# Editing a minibinder against a DUF2922 protein

The target is a DUF2922 domain-containing protein from Thermotogota.

Target sequence: MKTLNMRWYDAAQGKSKGLILRSPKDGLTQAEVQNVMDALVSLKVVPSNYVTDYASVIDKATNELFNLI

Starting binder: GSPARYYVEGEDGKKYELIAVYDSKKKILRVRMRRVDKNEWLEAEFKDLDGFNPKDIEEVLKIFKALLTLSGLSVVKLQ

Folding the sequences together gives this model.
């Protein structure tokens, strides 16, 4: 299962906010993800004191790989 | 918490089901959307969200519209 994990950070409070999107498209660029994360701040879904911090794509296949053992 | 459920028509003329559930104790908003004739769900989870009204369809739509460009699901065309 692939997930896109996004995080914003507020340095003044030392706090984070996260968003996990399931089934992200392949080949996402840094710009595509940052633009959406910045848009969520501009739309006030994420409060304006938070800034885009990082994003990663995580692909877990844990159960299937070790079932052969 | 009962889910807020919406049915909307996309620019493709298809009907979409949108579901938003906010858990105020955990500060988690879960959102999901599908075209009603498909088994594919666009699913997302916001963590550490201090407040959200899932009955505010305009806010729910903002979330889905922003996330569509990142989705690998080919059947999701809400605009």
């Amino acid at each position: 299962m692939k997930t896109l994990n996004m995080r914003w950070y507020d340095a003044a409070q030392g706090k984070s906010k996260g968003l996990i999107l399931r089934s992200p498209k392949d080949g996402l660029t840094q710009a595509e993800v940052q633009n959406v994360m910045d848009a969520l701040v501009s739309l006030k879904v994420v409060p304006s004191n938070y800034v885009t911090d990082y994003a990663s794509v995580i692909d877990k296949a844990t159960n299937e790989l070790f079932n052969l053992i | 918490g009962s889910p807020a459920r919406y049915y909307v028509e996309g620019e493709d003329g298809k009907k979409y089901e949108l579901i938003a559930v906010y858990d105020s104790k955990k500060k988690i908003l879960r959102v999901r959307m599908r075209r009603v004739d498909k088994n594919e769900w666009l699913e997302a989870e916001f963590k550490d969200l201090d407040g959200f009204n899932p009955k505010d369809i305009e806010e729910v739509l903002k979330i889905f519209k922003a996330l569509l460009t990142l989705s690998g699901l080919s059947v999701v065309k809400l605009q």

Nothing here was measured at the bench: every structure and outcome comes from a model that predicts structures.

## 1. D37G/K47Q

The starting binder is the first reference, the best design so far. Its loop residue D37 has no lasting target contact, while strand residue K47 makes a backbone hydrogen bond with target G18. What does D37G/K47Q do?

The variant is predicted to bind more tightly and becomes the reference. Q47 keeps the backbone bond, lies against target G18 and I20, and hydrogen-bonds to target R7. Removing a positive charge near that arginine may help, though G37, still out of contact, could also contribute.

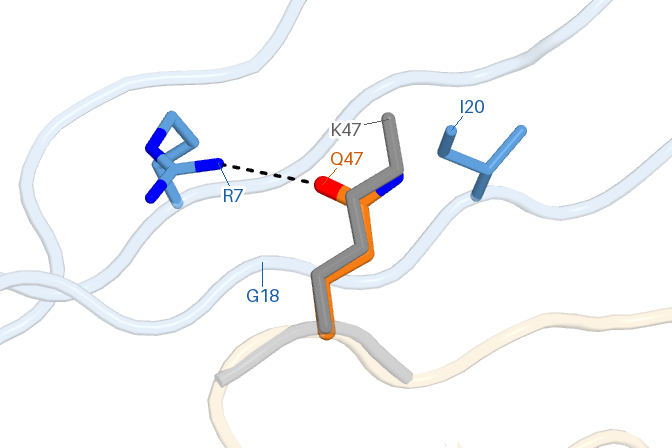
K47Q beside target R7, G18 and I20, with the old side chain gray, the new one orange and target residues blue. Here and below, any dashes link polar atoms that lie close in one sampled model; only those that persist from model to model count as bonds in the text.

## 2. A44V

On the same binder strand, A44 rests against target L21. How does the bulkier A44V fare?

It underperforms badly in silico and is dropped. V44 meets target L19 instead, and binder D50 loses its salt bridge to target K17. A branched side chain probably crowds a spot that suits a methyl group.

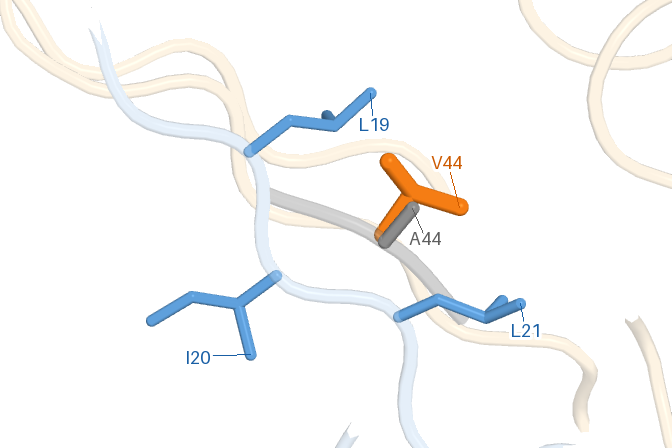
A44V with target L19, I20 and L21.

## 3. E45R

Binder E45 pairs its backbone with that of target I20. What follows from reversing its charge with E45R?

The edit is predicted to be harmless but no help, so the reference stays. R45 makes the same backbone bond, which likely explains why the charge matters so little.

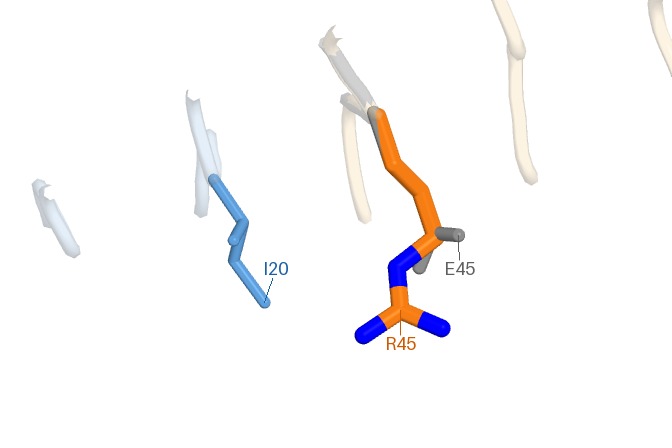
E45R next to target I20.

## 4. E43F/D50I/K62L/A66K

Binder E43 pairs with target R22, and D50 forms a salt bridge with target K17. In the binder's helix, K62 and A66 touch target L43 and L40, respectively. What comes of E43F/D50I/K62L/A66K?

The set is predicted to weaken binding greatly and is discarded. F43 touches target R22 without the backbone bond, I50 has no stable partner, and binder Q47 loses its pairing with target G18. L62 stays on target L43, while K66 meets target A39 and L43. Frayed strand pairing and the lost salt bridge are plausible causes, but no edit can be singled out.

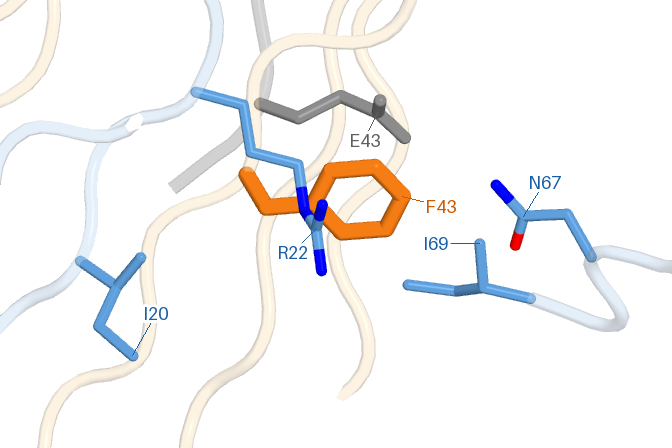
E43F with target residues including I20 and R22.

## 5. E59K

E59, in the binder's helix, makes no regular contact with the target. Does E59K matter?

Yes: the variant outperforms the reference in silico and replaces it. K59 and binder L49 now both touch target V45, although binder A66 leaves target L40. The long hydrocarbon stem of lysine may help cover the valine.

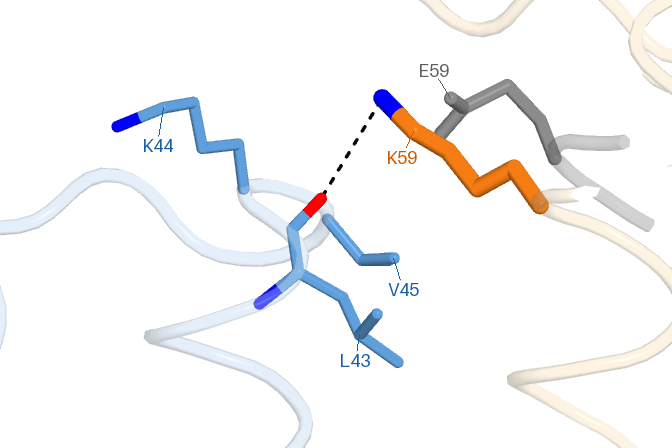
E59K near target L43, K44 and V45.

## 6. E45W/Q47G/D48W/A66F

Binder E45 and Q47 pair with target I20 and G18, loop residue D48 engages target R7 and K17, and A66 grazes target V36. How does the model respond to E45W/Q47G/D48W/A66F?

It finds the variant far less likely to bind, and the reference stands. W45 meets target L21, W48 target K17 and P47, and F66 target V36, A39 and L43, while G47 hardly makes contact. The pairing slips by a residue, so target R22 now bonds to binder A44 in place of E43. That slip may cost more than the aromatic contacts return.

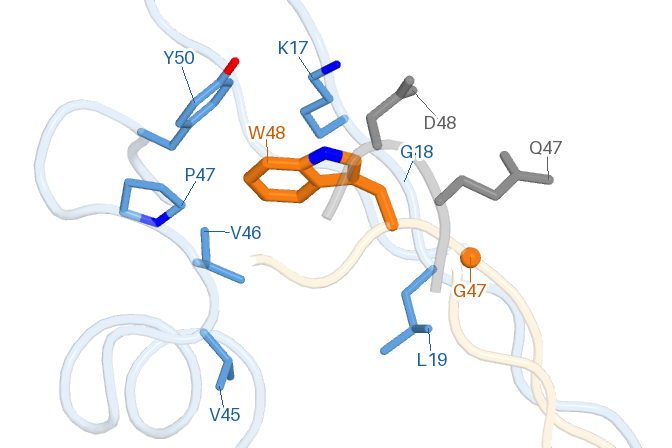
D48W and Q47G near target K17, G18, L19 and P47, with the old binder laid onto the new pose.

## 7. D48G

Binder D48 forms a salt bridge with target R7, and both leans on target K17 and bonds to it through the backbone. What happens when D48G removes the side chain?

Binding is predicted to weaken, so D48 stays. G48 retains only the backbone bond. The lost side-chain contacts, or a floppier loop, could account for the result.

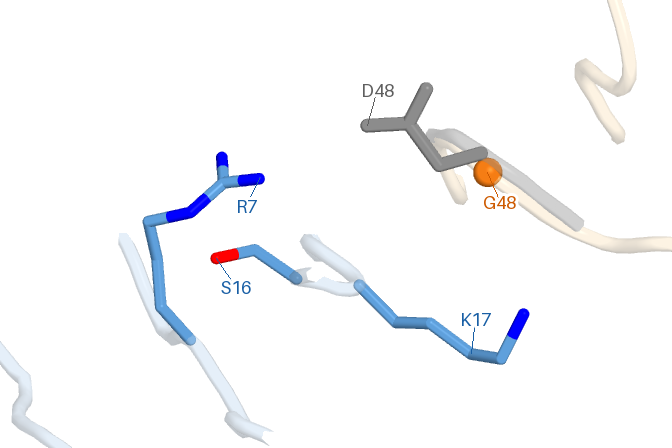
D48G with target R7, S16 and K17.

## 8. D48K/K59H

With binder D48 beside target R7 and K17, and binder K59 against target V45, what does D48K/K59H bring?

This variant is predicted to bind more weakly and is set aside. The pose moves: K48 lies on target G18 and I20, binder E45 takes over target R22 from E43, and H59 only brushes target L43 and V45. Repulsion between K48 and the target's basic residues may drive the move, though the edits are not separated.

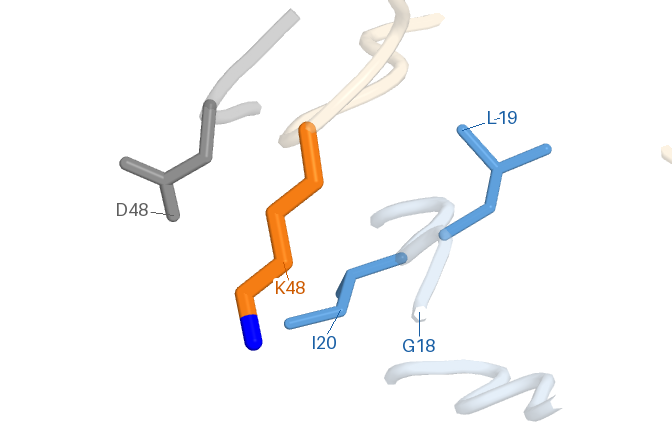
D48K near target G18, L19 and I20, with the old binder laid onto the new pose.

## 9. F46M

From the binder's strand, F46 reaches target L19, L40 and V45. What is the effect of F46M, which keeps the position hydrophobic?

The edit is predicted to be very harmful and is not kept. M46 touches target W8 and V45 but leaves L19 and L40, and binder L49 comes off target V45. A slender, flexible chain apparently cannot fill the space as the ring does.

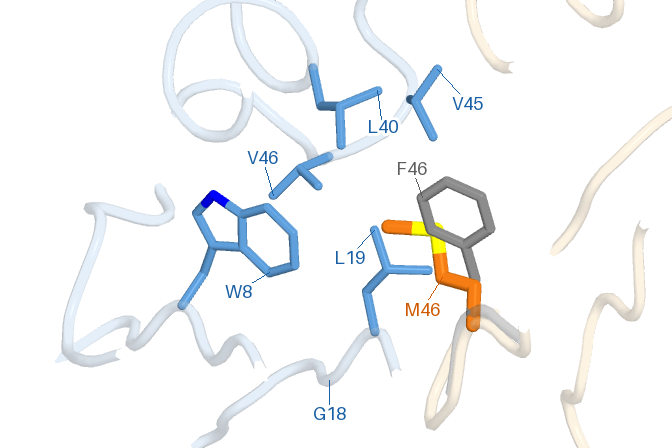
F46M among target W8, L19, L40 and V45.

## 10. F46R

How does F46R fare in that same pocket of target L19, L40 and V45?

By the model, the variant is much less likely to bind, so F46 remains. R46 touches target L19 and V45 and bonds to the latter's backbone, but it puts a positive charge beside target K17. Binder D48 and D50 lose their salt bridges. Repulsion probably compounds the loss of the ring.

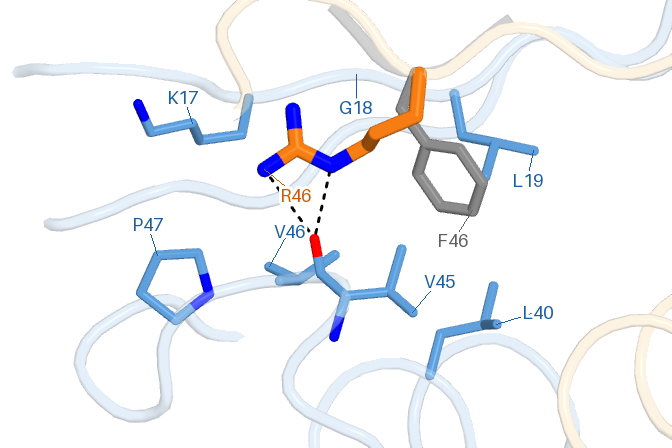
F46R among target K17, L19, L40 and V45.

## 11. L49F/S71V

In the binder's loops, L49 touches target V45, and S71 skims target L21, S23, P24 and K25. What does the added bulk of L49F/S71V do?

The pair underperforms in silico and is dropped. F49 turns to target K17 and V46, and V71 meets target L21. Meanwhile binder F46 leaves target L40, and binder G72 loses its backbone bond to target S23. The new contacts seem to come at their neighbours' expense.

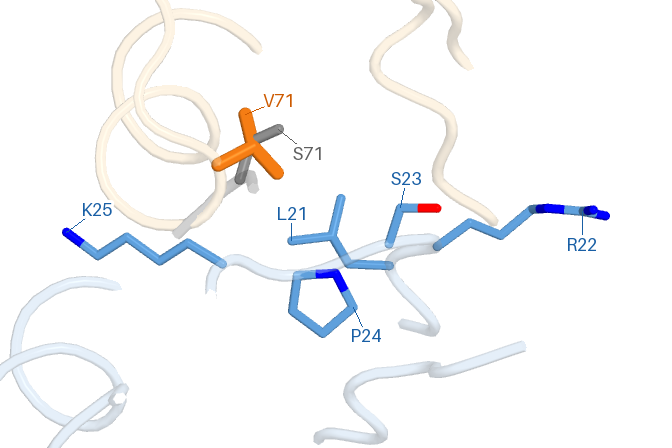
S71V beside the target stretch from L21 to K25.

## 12. L49I/T69L/L70I/G72S

Binder L49 touches target V45. Around the end of the binder's helix, T69 and L70 bond through their backbones to target K25, and G72 to target S23, while L70 nestles among target L4, L21, E32, V33 and V36. Where does L49I/T69L/L70I/G72S lead?

It is predicted to strengthen binding and gives the new reference. L69 reaches target V36, and I70 sits among target M6, L21, L28, V33 and V36 with its backbone bond intact. S72 adds a side-chain hydrogen bond to the backbone of target S23. Binder F52 covers target V45 as I49 and K59 withdraw, and D48 loses its bridge to target R7. A closer fit at the helix end plausibly outweighs the losses, though the credit belongs to the set.

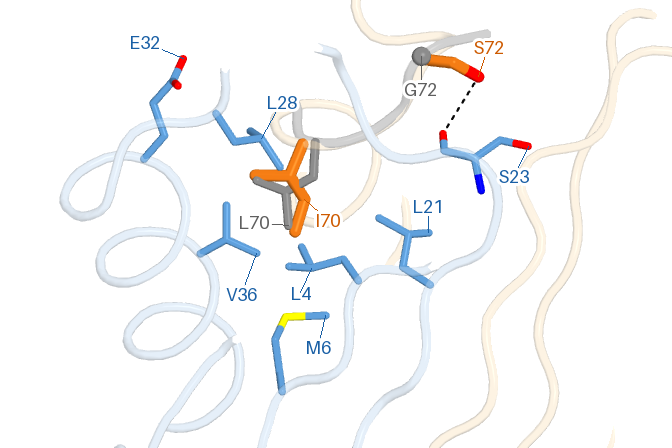
L70I and G72S with target M6, L21, S23, L28 and V36.

## 13. D50F/I63L/L67M/I70V

Binder D50 bridges to target K17, I63 touches target V45, L67 grazes target L19, L21 and L40, and I70 fills the pocket around target M6 and V33. What results from D50F/I63L/L67M/I70V?

The variant is predicted to bind far more weakly and is discarded. F50 trades the salt bridge for target V46 and P47. L63 gains target L40, and M67 meets target M6, L19 and L21, but binder F46 loses target L40 and V45. V70 gains target L4 yet gives up M6, L21 and V33. Together the edits may unseat the binder from both hydrophobic pockets.

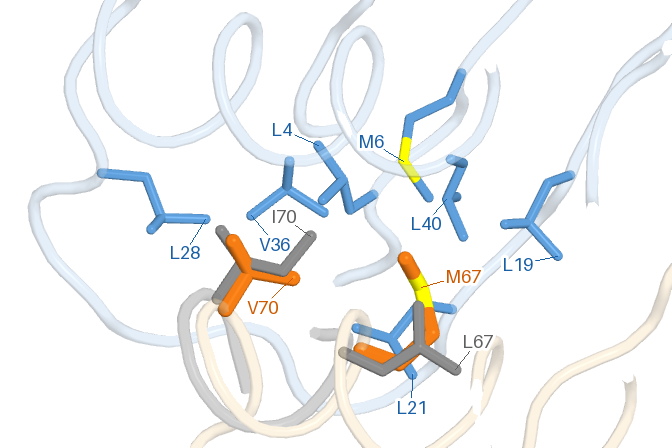
I70V and L67M with target L4, M6, L19, L21, L28 and V36.

## 14. Q47I/D48G/L69T/I70L

Binder Q47 lies on target G18 and I20, D48 on target K17, L69 on target V36, and I70 in its pocket. How does Q47I/D48G/L69T/I70L, which restores the starting residues at 69 and 70, compare?

It underperforms in silico, leaving the reference unchanged. I47 and L70 preserve their predecessors' contacts, but G48 keeps only its backbone bond, and T69 exchanges target V36 for a backbone bond to target K25. D48G is a likely contributor, since it is predicted to be harmful alone in trial 7.

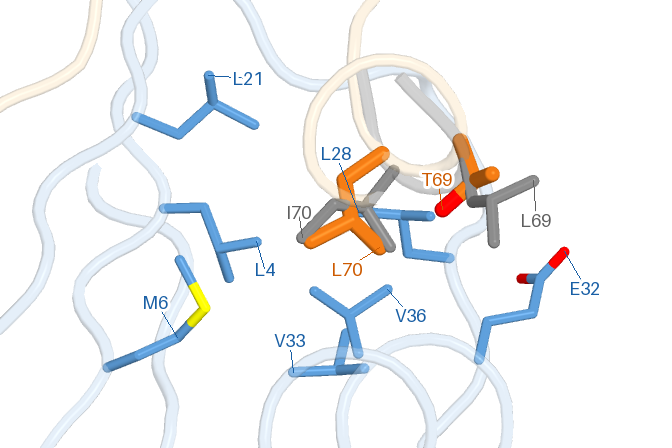
I70L and L69T with target L4, M6, L21, L28, V33 and V36.

## 15. L67N

Binder L67 makes only glancing contact with target L19, L21 and L40. Does the polar edit L67N make a difference?

It is predicted to weaken binding sharply, so L67 stays. N67 touches target L21, and binder Q47 and D48 regain target R7. However, binder F46, D50 and F52 lose target L40, K17 and V45, respectively. Leucine may support the surrounding hydrophobic cluster, where an amide would be costly to bury.

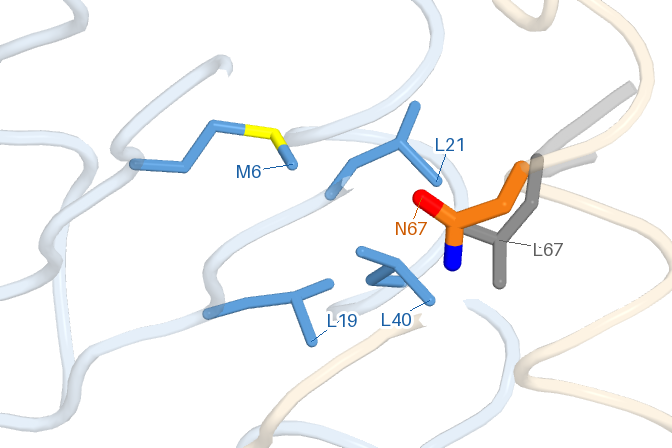
L67N with target M6, L19, L21 and L40.

## 16. E45Y/F46D/K59H/L67G

Binder E45 pairs with target I20, and K59 now bonds to the backbone of target L43. F46 sits among target L19, L40 and V45, with binder L67 at that patch's edge. What does E45Y/F46D/K59H/L67G produce?

The design is far less likely to bind, by the model, and is dropped. It cannot be placed reliably on the target, so there are no contacts to interpret. Judging from the single edits at 46 and 67, losing both hydrophobic side chains is the likely cause.

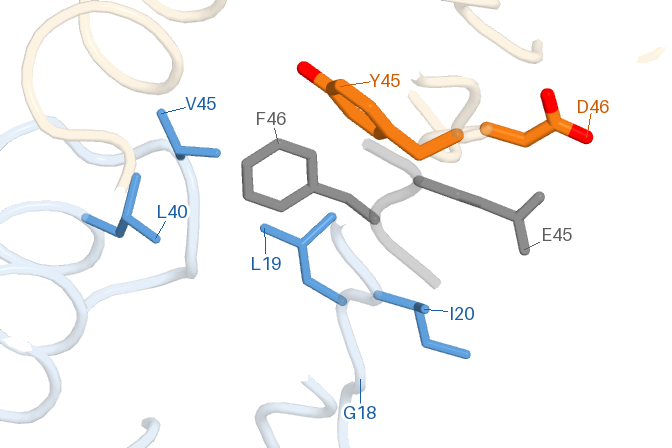
E45Y and F46D with target G18, L19, I20, L40 and V45.

## 17. I70Q

Binder I70 contacts target M6, L21, L28, V33 and V36 and shares a backbone bond with target K25. What happens with I70Q?

The edit is predicted to be very harmful and is not kept. The binder shifts, Q70 finds no stable partner, and even distant D48 and D50 lose contacts with target K17. The nonpolar pocket probably offers an amide too little to replace the water it would shed.

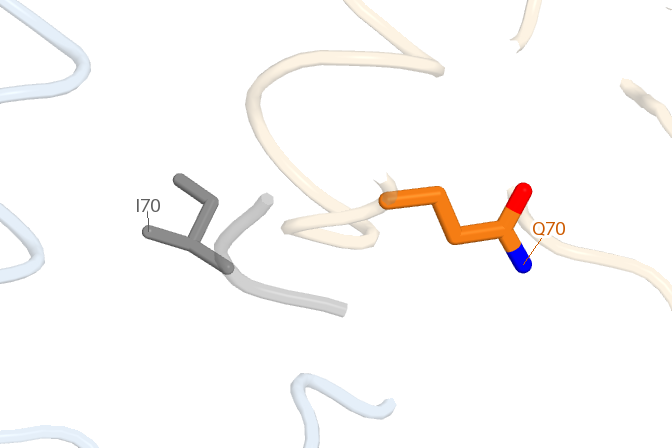
I70Q with the old binder laid onto the new pose and no target residue near enough to draw.

## What this target wants

The best design is the reference from trial 12. It carries D37G/K47Q/L49I/E59K/T69L/L70I/G72S, has a confidently modelled interface, and is predicted to bind much more tightly than the starting binder.

Final sequence: GSPARYYVEGEDGKKYELIAVYDSKKKILRVRMRRVGKNEWLEAEFQDIDGFNPKDIEKVLKIFKALLLISSLSVVKLQ

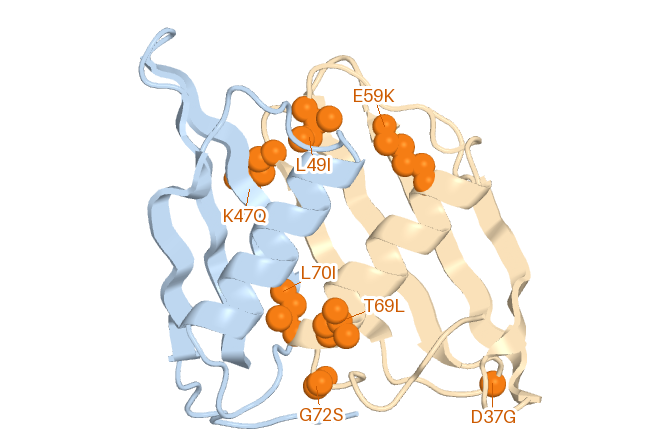
The final complex, with the target pale blue, the binder pale orange and side chains that differ from the start as orange spheres.

The predictions favor a binder strand whose positions 43, 45 and 47 pair with the backbone of target R22, I20 and G18. Along it, they prefer a small alanine at 44 and a phenylalanine at 46, accept either charge at 45, and retain a neutral glutamine at 47. In the following loop, aspartates at 48 and 50 appear to suit target K17.

On the binder's helix, they favor leucine at 67 and isoleucine or leucine at 70, facing the target's hydrophobic surface, with lysine over glutamate at 59. Binder I49, L69, I70 and S72 are favored as a group.

They argue against polar side chains at binder positions 46, 67 and 70, glycine at 48, and added bulk that wins new contacts while disturbing the backbone pairing or the seating of F46.